The target was the cell division protein ZapA from Cytophagales: MTELSIKIKIGSREYPMKVPAEEEARIREAGKRINEKLRFYQEQFQIDDKQDLLAMVAIDSYVQLLQSSETRQVTDETAMEHISKLNQLISDAL

The starting antibody Fv, numbered sequentially along each chain, was: VH: QVQLVQSGAEVKKPGASVKVSCKAFGYTFITHGIHWVRQAPGQGLEWVGWILPLLDKKNYAQKFQGRVTMTRDTSISTAYMELSRLRSDDTAVYYCARLKPDYDAQDIWGQGTMVTVSS VL: DIQMTQSPSSVSASVGDRVTIACRASESIDDKLNWYQQRPGKAPQLLIYAASNLDSGVPSRFSGSGSGTDFTLTINSLQPEDFATYYCQQSYSSRYTFGGGTKLEIK

Here is the predicted structure of the unmutated complex.
Amino acid sequence: MTELSIKIKIGSREYPMKVPAEEEARIREAGKRINEKLRFYQEQFQIDDKQDLLAMVAIDSYVQLLQSSETRQVTDETAMEHISKLNQLISDAL
Amino acid sequence: QVQLVQSGAEVKKPGASVKVSCKAFGYTFITHGIHWVRQAPGQGLEWVGWILPLLDKKNYAQKFQGRVTMTRDTSISTAYMELSRLRSDDTAVYYCARLKPDYDAQDIWGQGTMVTVSS
Amino acid sequence: DIQMTQSPSSVSASVGDRVTIACRASESIDDKLNWYQQRPGKAPQLLIYAASNLDSGVPSRFSGSGSGTDFTLTINSLQPEDFATYYCQQSYSSRYTFGGGTKLEIK
């Protein structure tokens, strides 16, 4: 597997890292979105403390992750209900 | 359903204070800015200020500095605006509004709270 | 604070007309200009953010343009439900300000 040496800028700091080639695009996209959210909170709410900015971004991003996981779980539960219903119908027909 | 529900209409005398509440439903309250905007009868919209609930950080229009206090209770997803030393020209509908996710515009508005200041 | 000046303050137009509303900022605000519609007796509703982006569910007959200090809202093929007051708002500074509003009356 090919590794790439890249630099990701978060705020004013660069983070050199080695990443699998197949993950480079996702990691660069994550950095871009983190910087967009940092800028949003800094500009709209006058937040200059870097720890506070990172906390806002981390909480916002993780809440979205948790909500996305809950949506998938509800969808999976609905699918399991349909599968169970189909299994019962098949069993009744046998 | 994302919505903001405000407290009911109030009638106050000059010199009193009023505290309007704004309860959030259907989204994560603490990471979205809440803006307060008022509208006097027959007049335009006037921005009062914002609060960011997670950090309890706030900013007020210069006109309201010293008379307005914005607070929140994160346990019940509710924001508050208190305006003190009321005078007749504070008679207005007071709206709360949520900042649109990742944008700097208000996408969800409360129904408004009429505050009437009369002797 | 950044002052926002809207013109005209009111306009009468017929169904099917094209209406243009102007908004000018006292200093450059890049593209940080929002448009709101307020129907009589209702709370404002977001139409356009960042000068030209339609909010979800807004009809395509609405469009916004401009940057810097001069902005316009255009309504193509005016409909009866477009009778309302329109407000511009700058969101460039953390102290937001609104324009004075434009009342659109349908003949």

All structures and binding outcomes described here were predicted by a model, and none was measured in an experiment.

The first step, H:L55K + H:L99E, came out far behind the start in the prediction (H: and L: mark the antibody's heavy and light chains; target residues have no prefix). H:L55 had rested against I47, D52 and M56, and H:L99 against F40 and F45. The variant could not be placed reliably, probably because these largely nonpolar surfaces offered little compensation for burying charges. The start remained the running best.

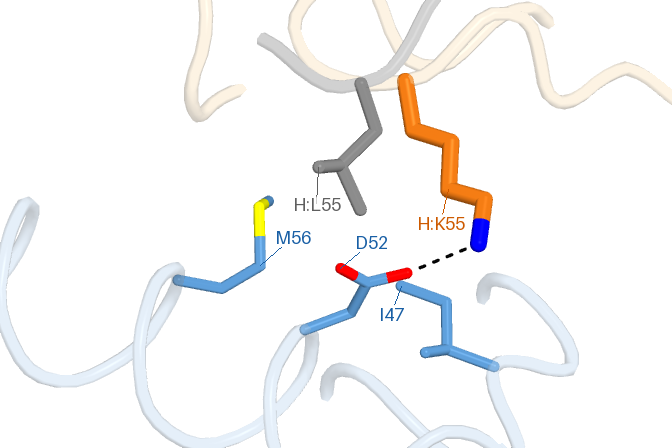
H:L55K beside I47, D52 and M56, with the old side chain gray, the new one orange and target residues blue. In every panel, a dashed line is a polar contact in that particular model; the description keeps to bonds found in a majority of the models.

H:T31W + H:D102W was predicted to be strongly deleterious. H:T31 had lain against M56 and D60, its backbone hydrogen-bonded to Y41, while H:D102 had formed a salt bridge with K37. No dependable binding mode emerged, and either tryptophan may have been too bulky for its site.

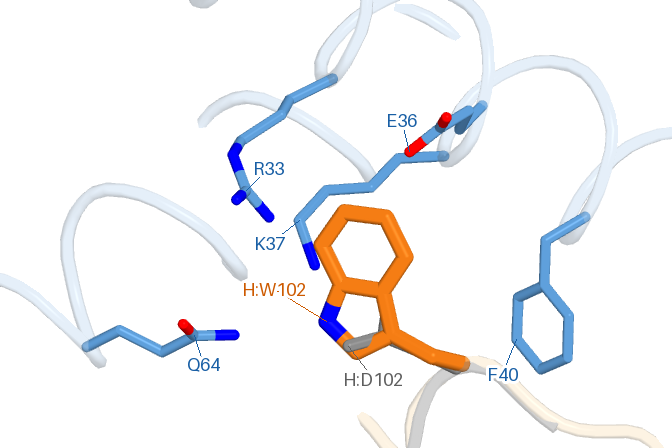
H:D102W overlaid on the earlier pose, near R33, E36, K37, F40 and Q64.

With H:L52S + H:Y103L + L:Y96L, the model found binding much less likely. H:L52 had covered F45 and M56, H:Y103 had grazed F40, and L:Y96 had hydrogen-bonded to Q44. The new complex was uncertain, but serine would offer less hydrophobic surface, and leucine has no hydroxyl for Q44.

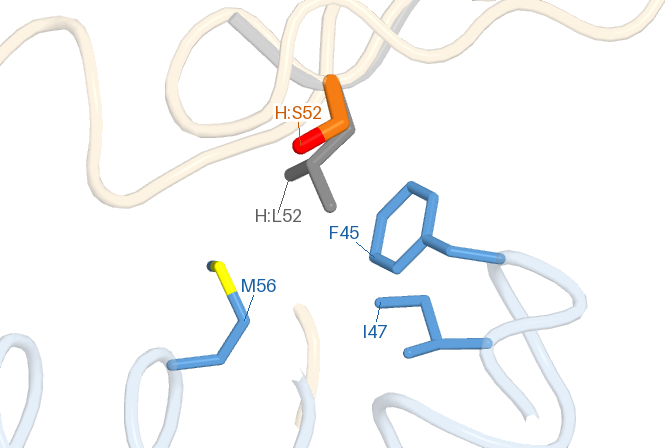
H:L52S superposed on the earlier pose, with F45, I47 and M56.

H:T31V + L:S94L was predicted to be neutral and was not kept. Valine preserved the backbone bond to Y41 and the contacts with M56 and D60, and also reached I59. L:L94 gave up serine's hydrogen bond to Q46 but lay against both Q44 and Q46, so added packing may have offset the lost bond.

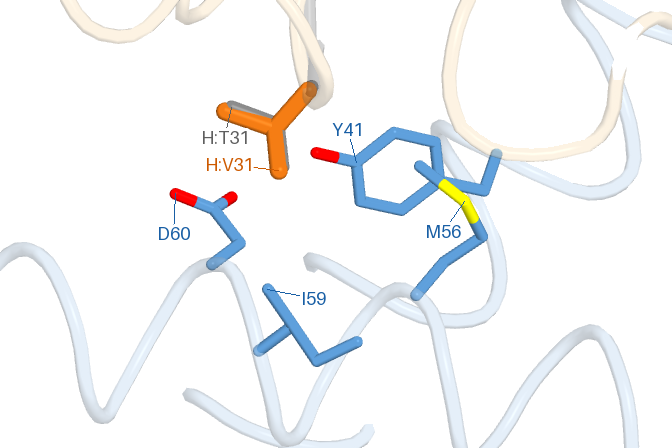
H:T31V among Y41, M56, I59 and D60.

The next step, H:L55H + L:S91Y, fell far behind in the prediction. A polar ring replaced the leucine on I47, D52 and M56, and a large aromatic replaced a serine that only brushed Q44. Either could have disturbed the fit, and the model gave no reliable geometry to distinguish them.

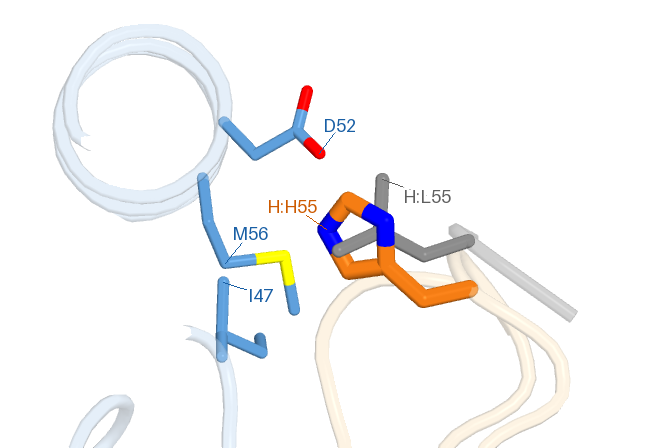
H:L55H next to I47, D52 and M56.

H:N59D + H:L99I came out ahead in the prediction and became the running best. H:D59 kept the hydrogen bond to Q46 and settled against it, as did H:W50, while L:S94 gained contact with Q44. H:I99 lacked leucine's steady hold on F40 and F45 at this stage, but H:D102 no longer sat near the similarly charged D60. A closer fit around Q46 or reduced repulsion could explain the gain, though neither substitution was tested alone.

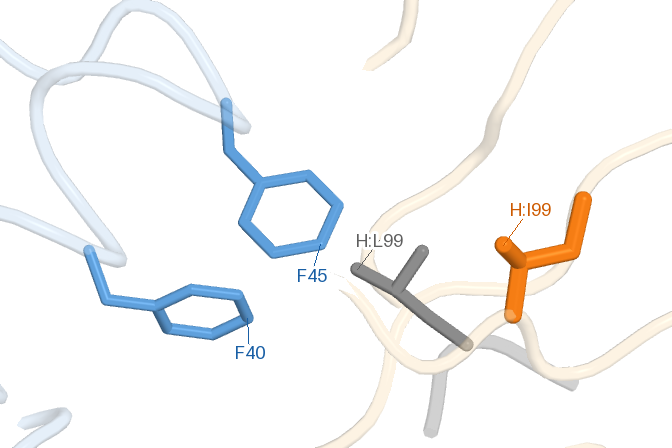
H:L99I with F40 and F45.

On that background, H:D59L + H:Y103R was predicted to be deleterious. Leucine only skimmed Q46, and arginine lost the tyrosine's faint contact with F40. H:W50 came away from Q46, H:K57 lost its bond to the Q46 backbone, and H:L55 left D52. A new hydrogen bond from H:T31 to D60 apparently did not make up for this loosening.

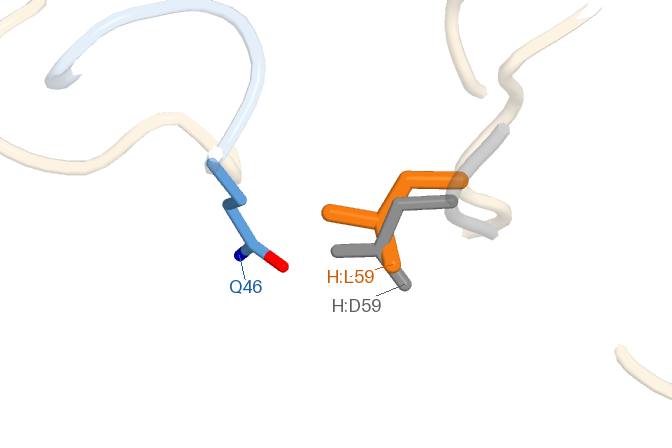
H:D59L beside Q46.

By the model, H:D59N + H:D102F + L:I29V was much less likely to bind. It reversed the earlier change facing Q46, put an aromatic ring where aspartate had lightly touched F40, and shortened a light-chain residue with no stable target contact. Bulk at H:102 was again a suspect, but without a trustworthy complex the cause stayed open.

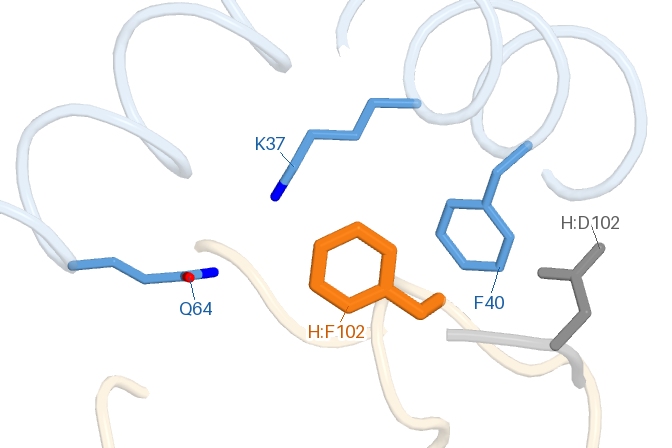
H:D102F overlaid on the earlier pose, near K37, F40 and Q64.

H:L55V + H:D102L + L:Y96D ended far behind the running best in the prediction. No convincing arrangement was found. Valine may have been too short to span I47, D52 and M56, and aspartate too short to reproduce the tyrosine's bond and packing with Q44. The effect of H:D102L, near F40, could not be separated from theirs.

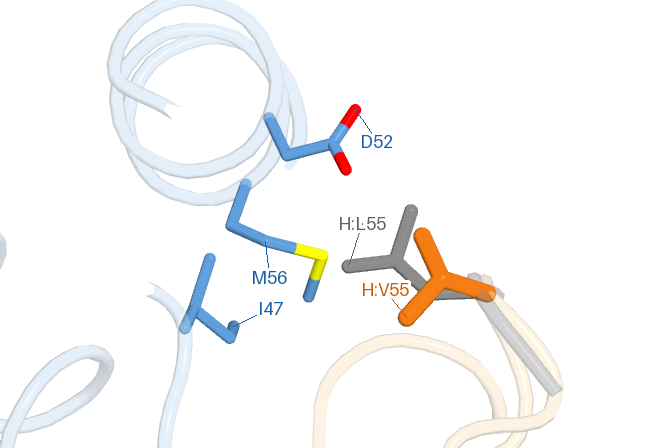
H:L55V superposed on the earlier pose, with I47, D52 and M56.

The pairing H:T31V + L:S94R was predicted to be deleterious. Valine retained Y41, I59 and D60 but lost M56. Arginine bonded to the backbone of E43 and Q44 in place of serine's bond to Q46, and Q46 also lost its bond to H:D59 and its contact with H:W50. Since H:T31V had appeared in a neutral step, disruption around Q46 by the arginine seemed the likelier cause.

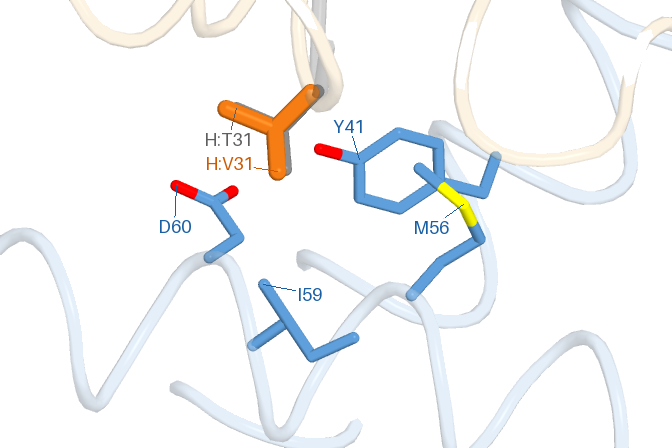
H:T31V alongside Y41, M56, I59 and D60.

H:G33N + H:L52D made binding far less likely, by the model. Asparagine added a side chain where glycine had just reached F45, and aspartate put a charge where leucine had covered F45 and M56. The binding mode was unresolved, but crowding and the cost of burying a carboxylate were both plausible.

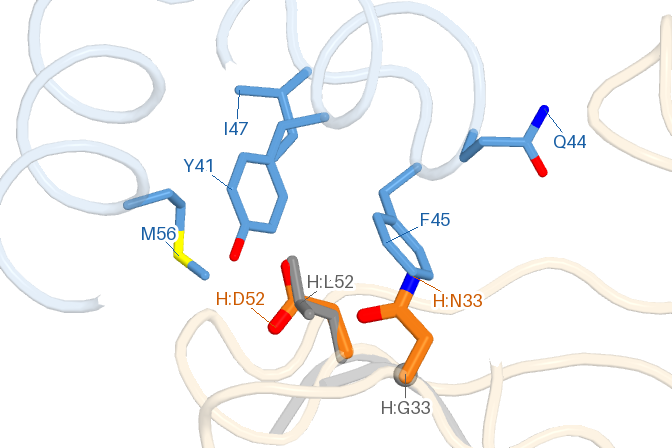
H:G33N + H:L52D overlaid on the earlier pose, with Y41, Q44, F45, I47 and M56.

H:L54A + H:Y103T + H:D104P was predicted to be beneficial, and all three were carried forward. Alanine still met M56, and threonine grazed F40 as tyrosine had. The clearest change was at H:104, where an aspartate that scarcely reached Q64 became a proline seated against F40 and Q44. H:L52 also gained Y41, and H:D102 leaned on K37, although it came near D60 again. Proline's compact, rigid ring may have suited F40 and steadied the loop, but its contribution was not isolated.

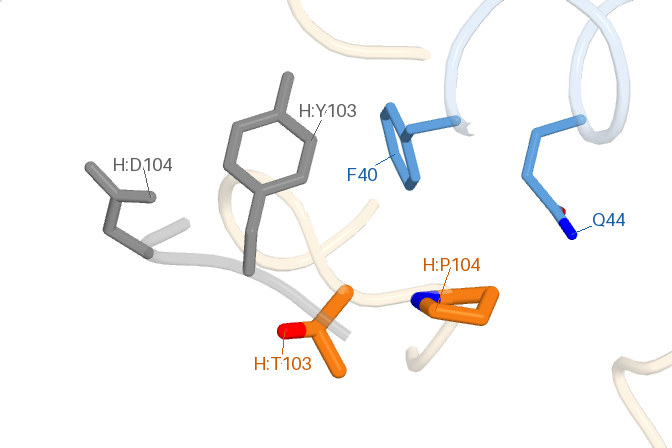
H:Y103T + H:D104P near F40 and Q44, with the old binder laid onto the new pose.

Against this running best, H:D102N + H:T103P came out behind in the prediction. Asparagine removed the repulsion with D60 but surrendered the salt bridge and packing with K37, leaving a glancing contact with E36. H:P103 made no lasting contact, although H:P101 now met F40. Losing K37 may have cost more than neutralizing the charge gained.

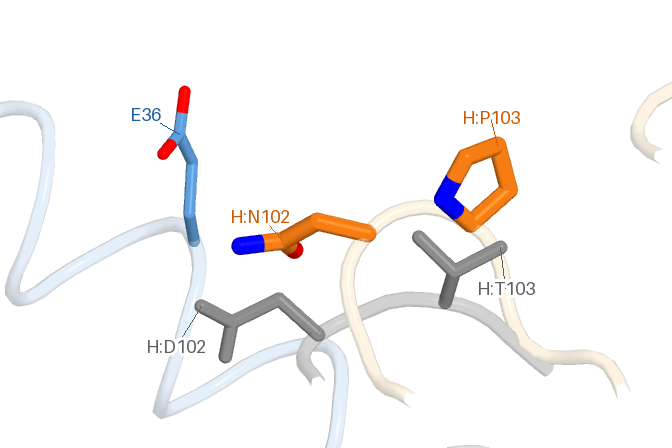
H:D102N + H:T103P near E36, with the old binder laid onto the new pose.

The model rated H:L55M + H:P104L strongly deleterious. Methionine still lay on I47, D52 and M56, and leucine on F40 and Q44, so their own contacts did not explain the drop. Nearby, H:P101 gained F40 while H:D102 withdrew from K37 and D60, breaking its salt bridge. Replacing the proline may have rearranged CDR-H3.

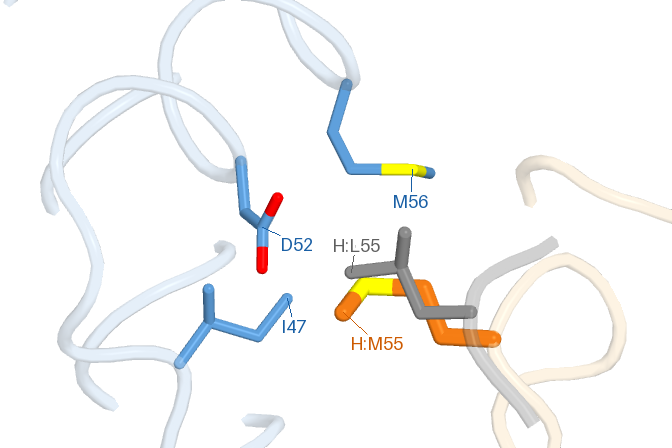
H:L55M against I47, D52 and M56.

H:G33Y + H:L52N + H:K57W trailed far behind in the prediction. It introduced a large ring beside F45, made the residue covering Y41, F45 and M56 polar, and removed the lysine that lay along Q46 and I47 and bonded to the Q46 backbone. Any of these could account for the model's failure to settle on a complex.

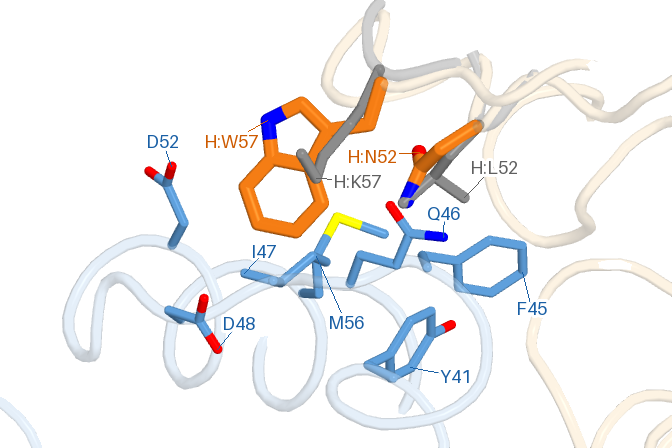
H:L52N + H:K57W overlaid on the earlier pose, with Y41, F45, Q46, I47, D48, D52 and M56.

With H:P101Q + H:D102L, the design was more likely to bind, by the model, and became the running best. Where proline had made no steady contact, glutamine rested on F40 and hydrogen-bonded to Y41 and D60. Leucine exchanged the K37 salt bridge for packing along E36, K37 and F40, and removed the negative charge near D60. H:T31 lost M56. The salt bridge thus appeared dispensable when other contacts replaced it, and the earlier setback involving H:D102L probably reflected its companions or background.

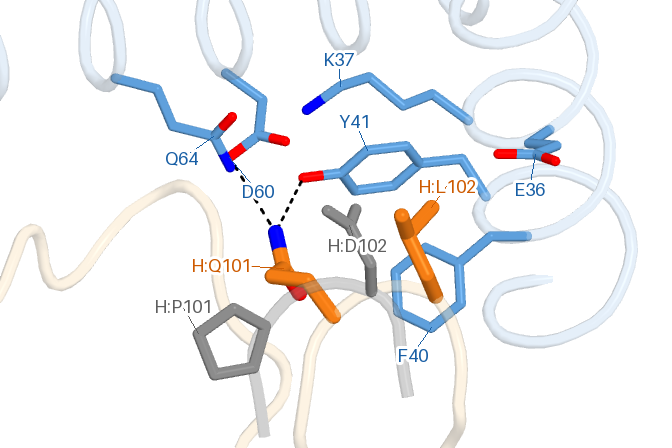
H:P101Q + H:D102L among E36, K37, F40, Y41, D60 and Q64.

H:A54V + L:S91Y was predicted to be strongly deleterious. Valine kept M56 and tyrosine kept the backbone bond to Q44, but H:K57 lost its bond to Q46, H:I99 the contact it had by then made with F45, and H:Q101 its bond to D60. Since H:54 had previously accommodated leucine, the tyrosine seemed more likely to have shifted the interface.

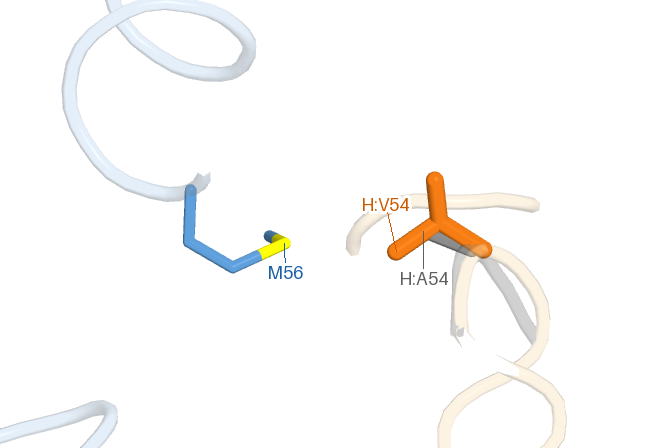
H:A54V beside M56, with the old binder laid onto the new pose.

H:K57T + H:D59K came out far behind in the prediction. Threonine lost both the Q46 backbone bond and the contact with I47, presumably for lack of reach. H:K59 still touched and hydrogen-bonded to Q46, yet H:W50 parted from Q46, H:I99 from F45 and H:Q101 from F40, suggesting a wider loosening.

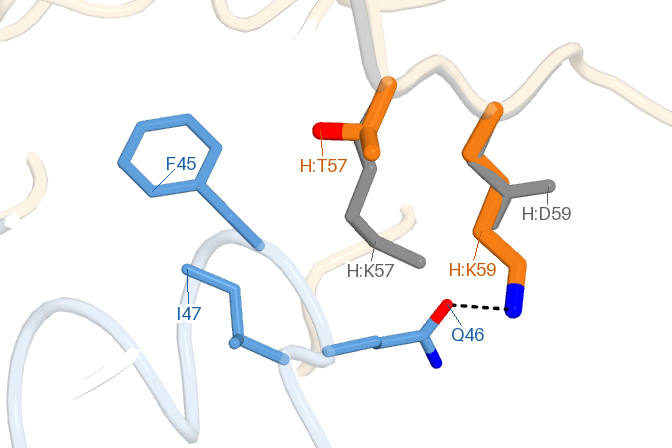
H:K57T + H:D59K with F45, Q46 and I47.

The best design overall carried H:L54A + H:N59D + H:L99I + H:P101Q + H:D102L + H:Y103T + H:D104P. It came out far ahead of the start in the prediction, with an interface modelled at moderate confidence. Its sequence was: VH: QVQLVQSGAEVKKPGASVKVSCKAFGYTFITHGIHWVRQAPGQGLEWVGWILPALDKKDYAQKFQGRVTMTRDTSISTAYMELSRLRSDDTAVYYCARIKQLTPAQDIWGQGTMVTVSS VL: DIQMTQSPSSVSASVGDRVTIACRASESIDDKLNWYQQRPGKAPQLLIYAASNLDSGVPSRFSGSGSGTDFTLTINSLQPEDFATYYCQQSYSSRYTFGGGTKLEIK

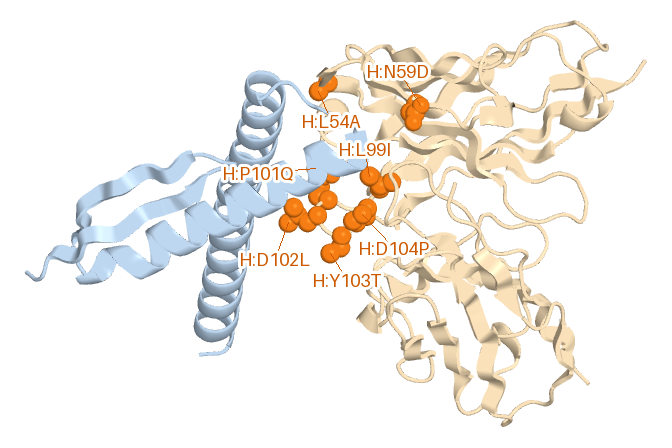
The whole final complex, with the target pale blue, the binder pale orange and side chains that differ from the start as orange spheres.

Because substitutions always came in groups, preferences at single positions remained inferences. The predictions favored hydrophobic cover for F40, F45, I47 and M56, supplied by H:W50, leucines at H:52 and H:55, H:I99 and H:P104. Along the helix carrying K37 and F40, they favored an aliphatic H:L102 together with H:Q101, whose amide linked Y41 and D60. Small residues sufficed at H:54 and H:103.

They also favored well-placed hydrogen-bonding partners for the target's glutamines: H:D59, L:S94 and the long H:K57 around Q46, L:Y96 and the backbone of L:S91 at Q44, and the unvaried H:T28 at Q67. The changes to avoid, by the model, were polar or charged residues on the hydrophobic patch, any of the tested replacements for H:L55, large aromatics at H:33, H:102 or L:91, and substitutions that loosened the network around Q46.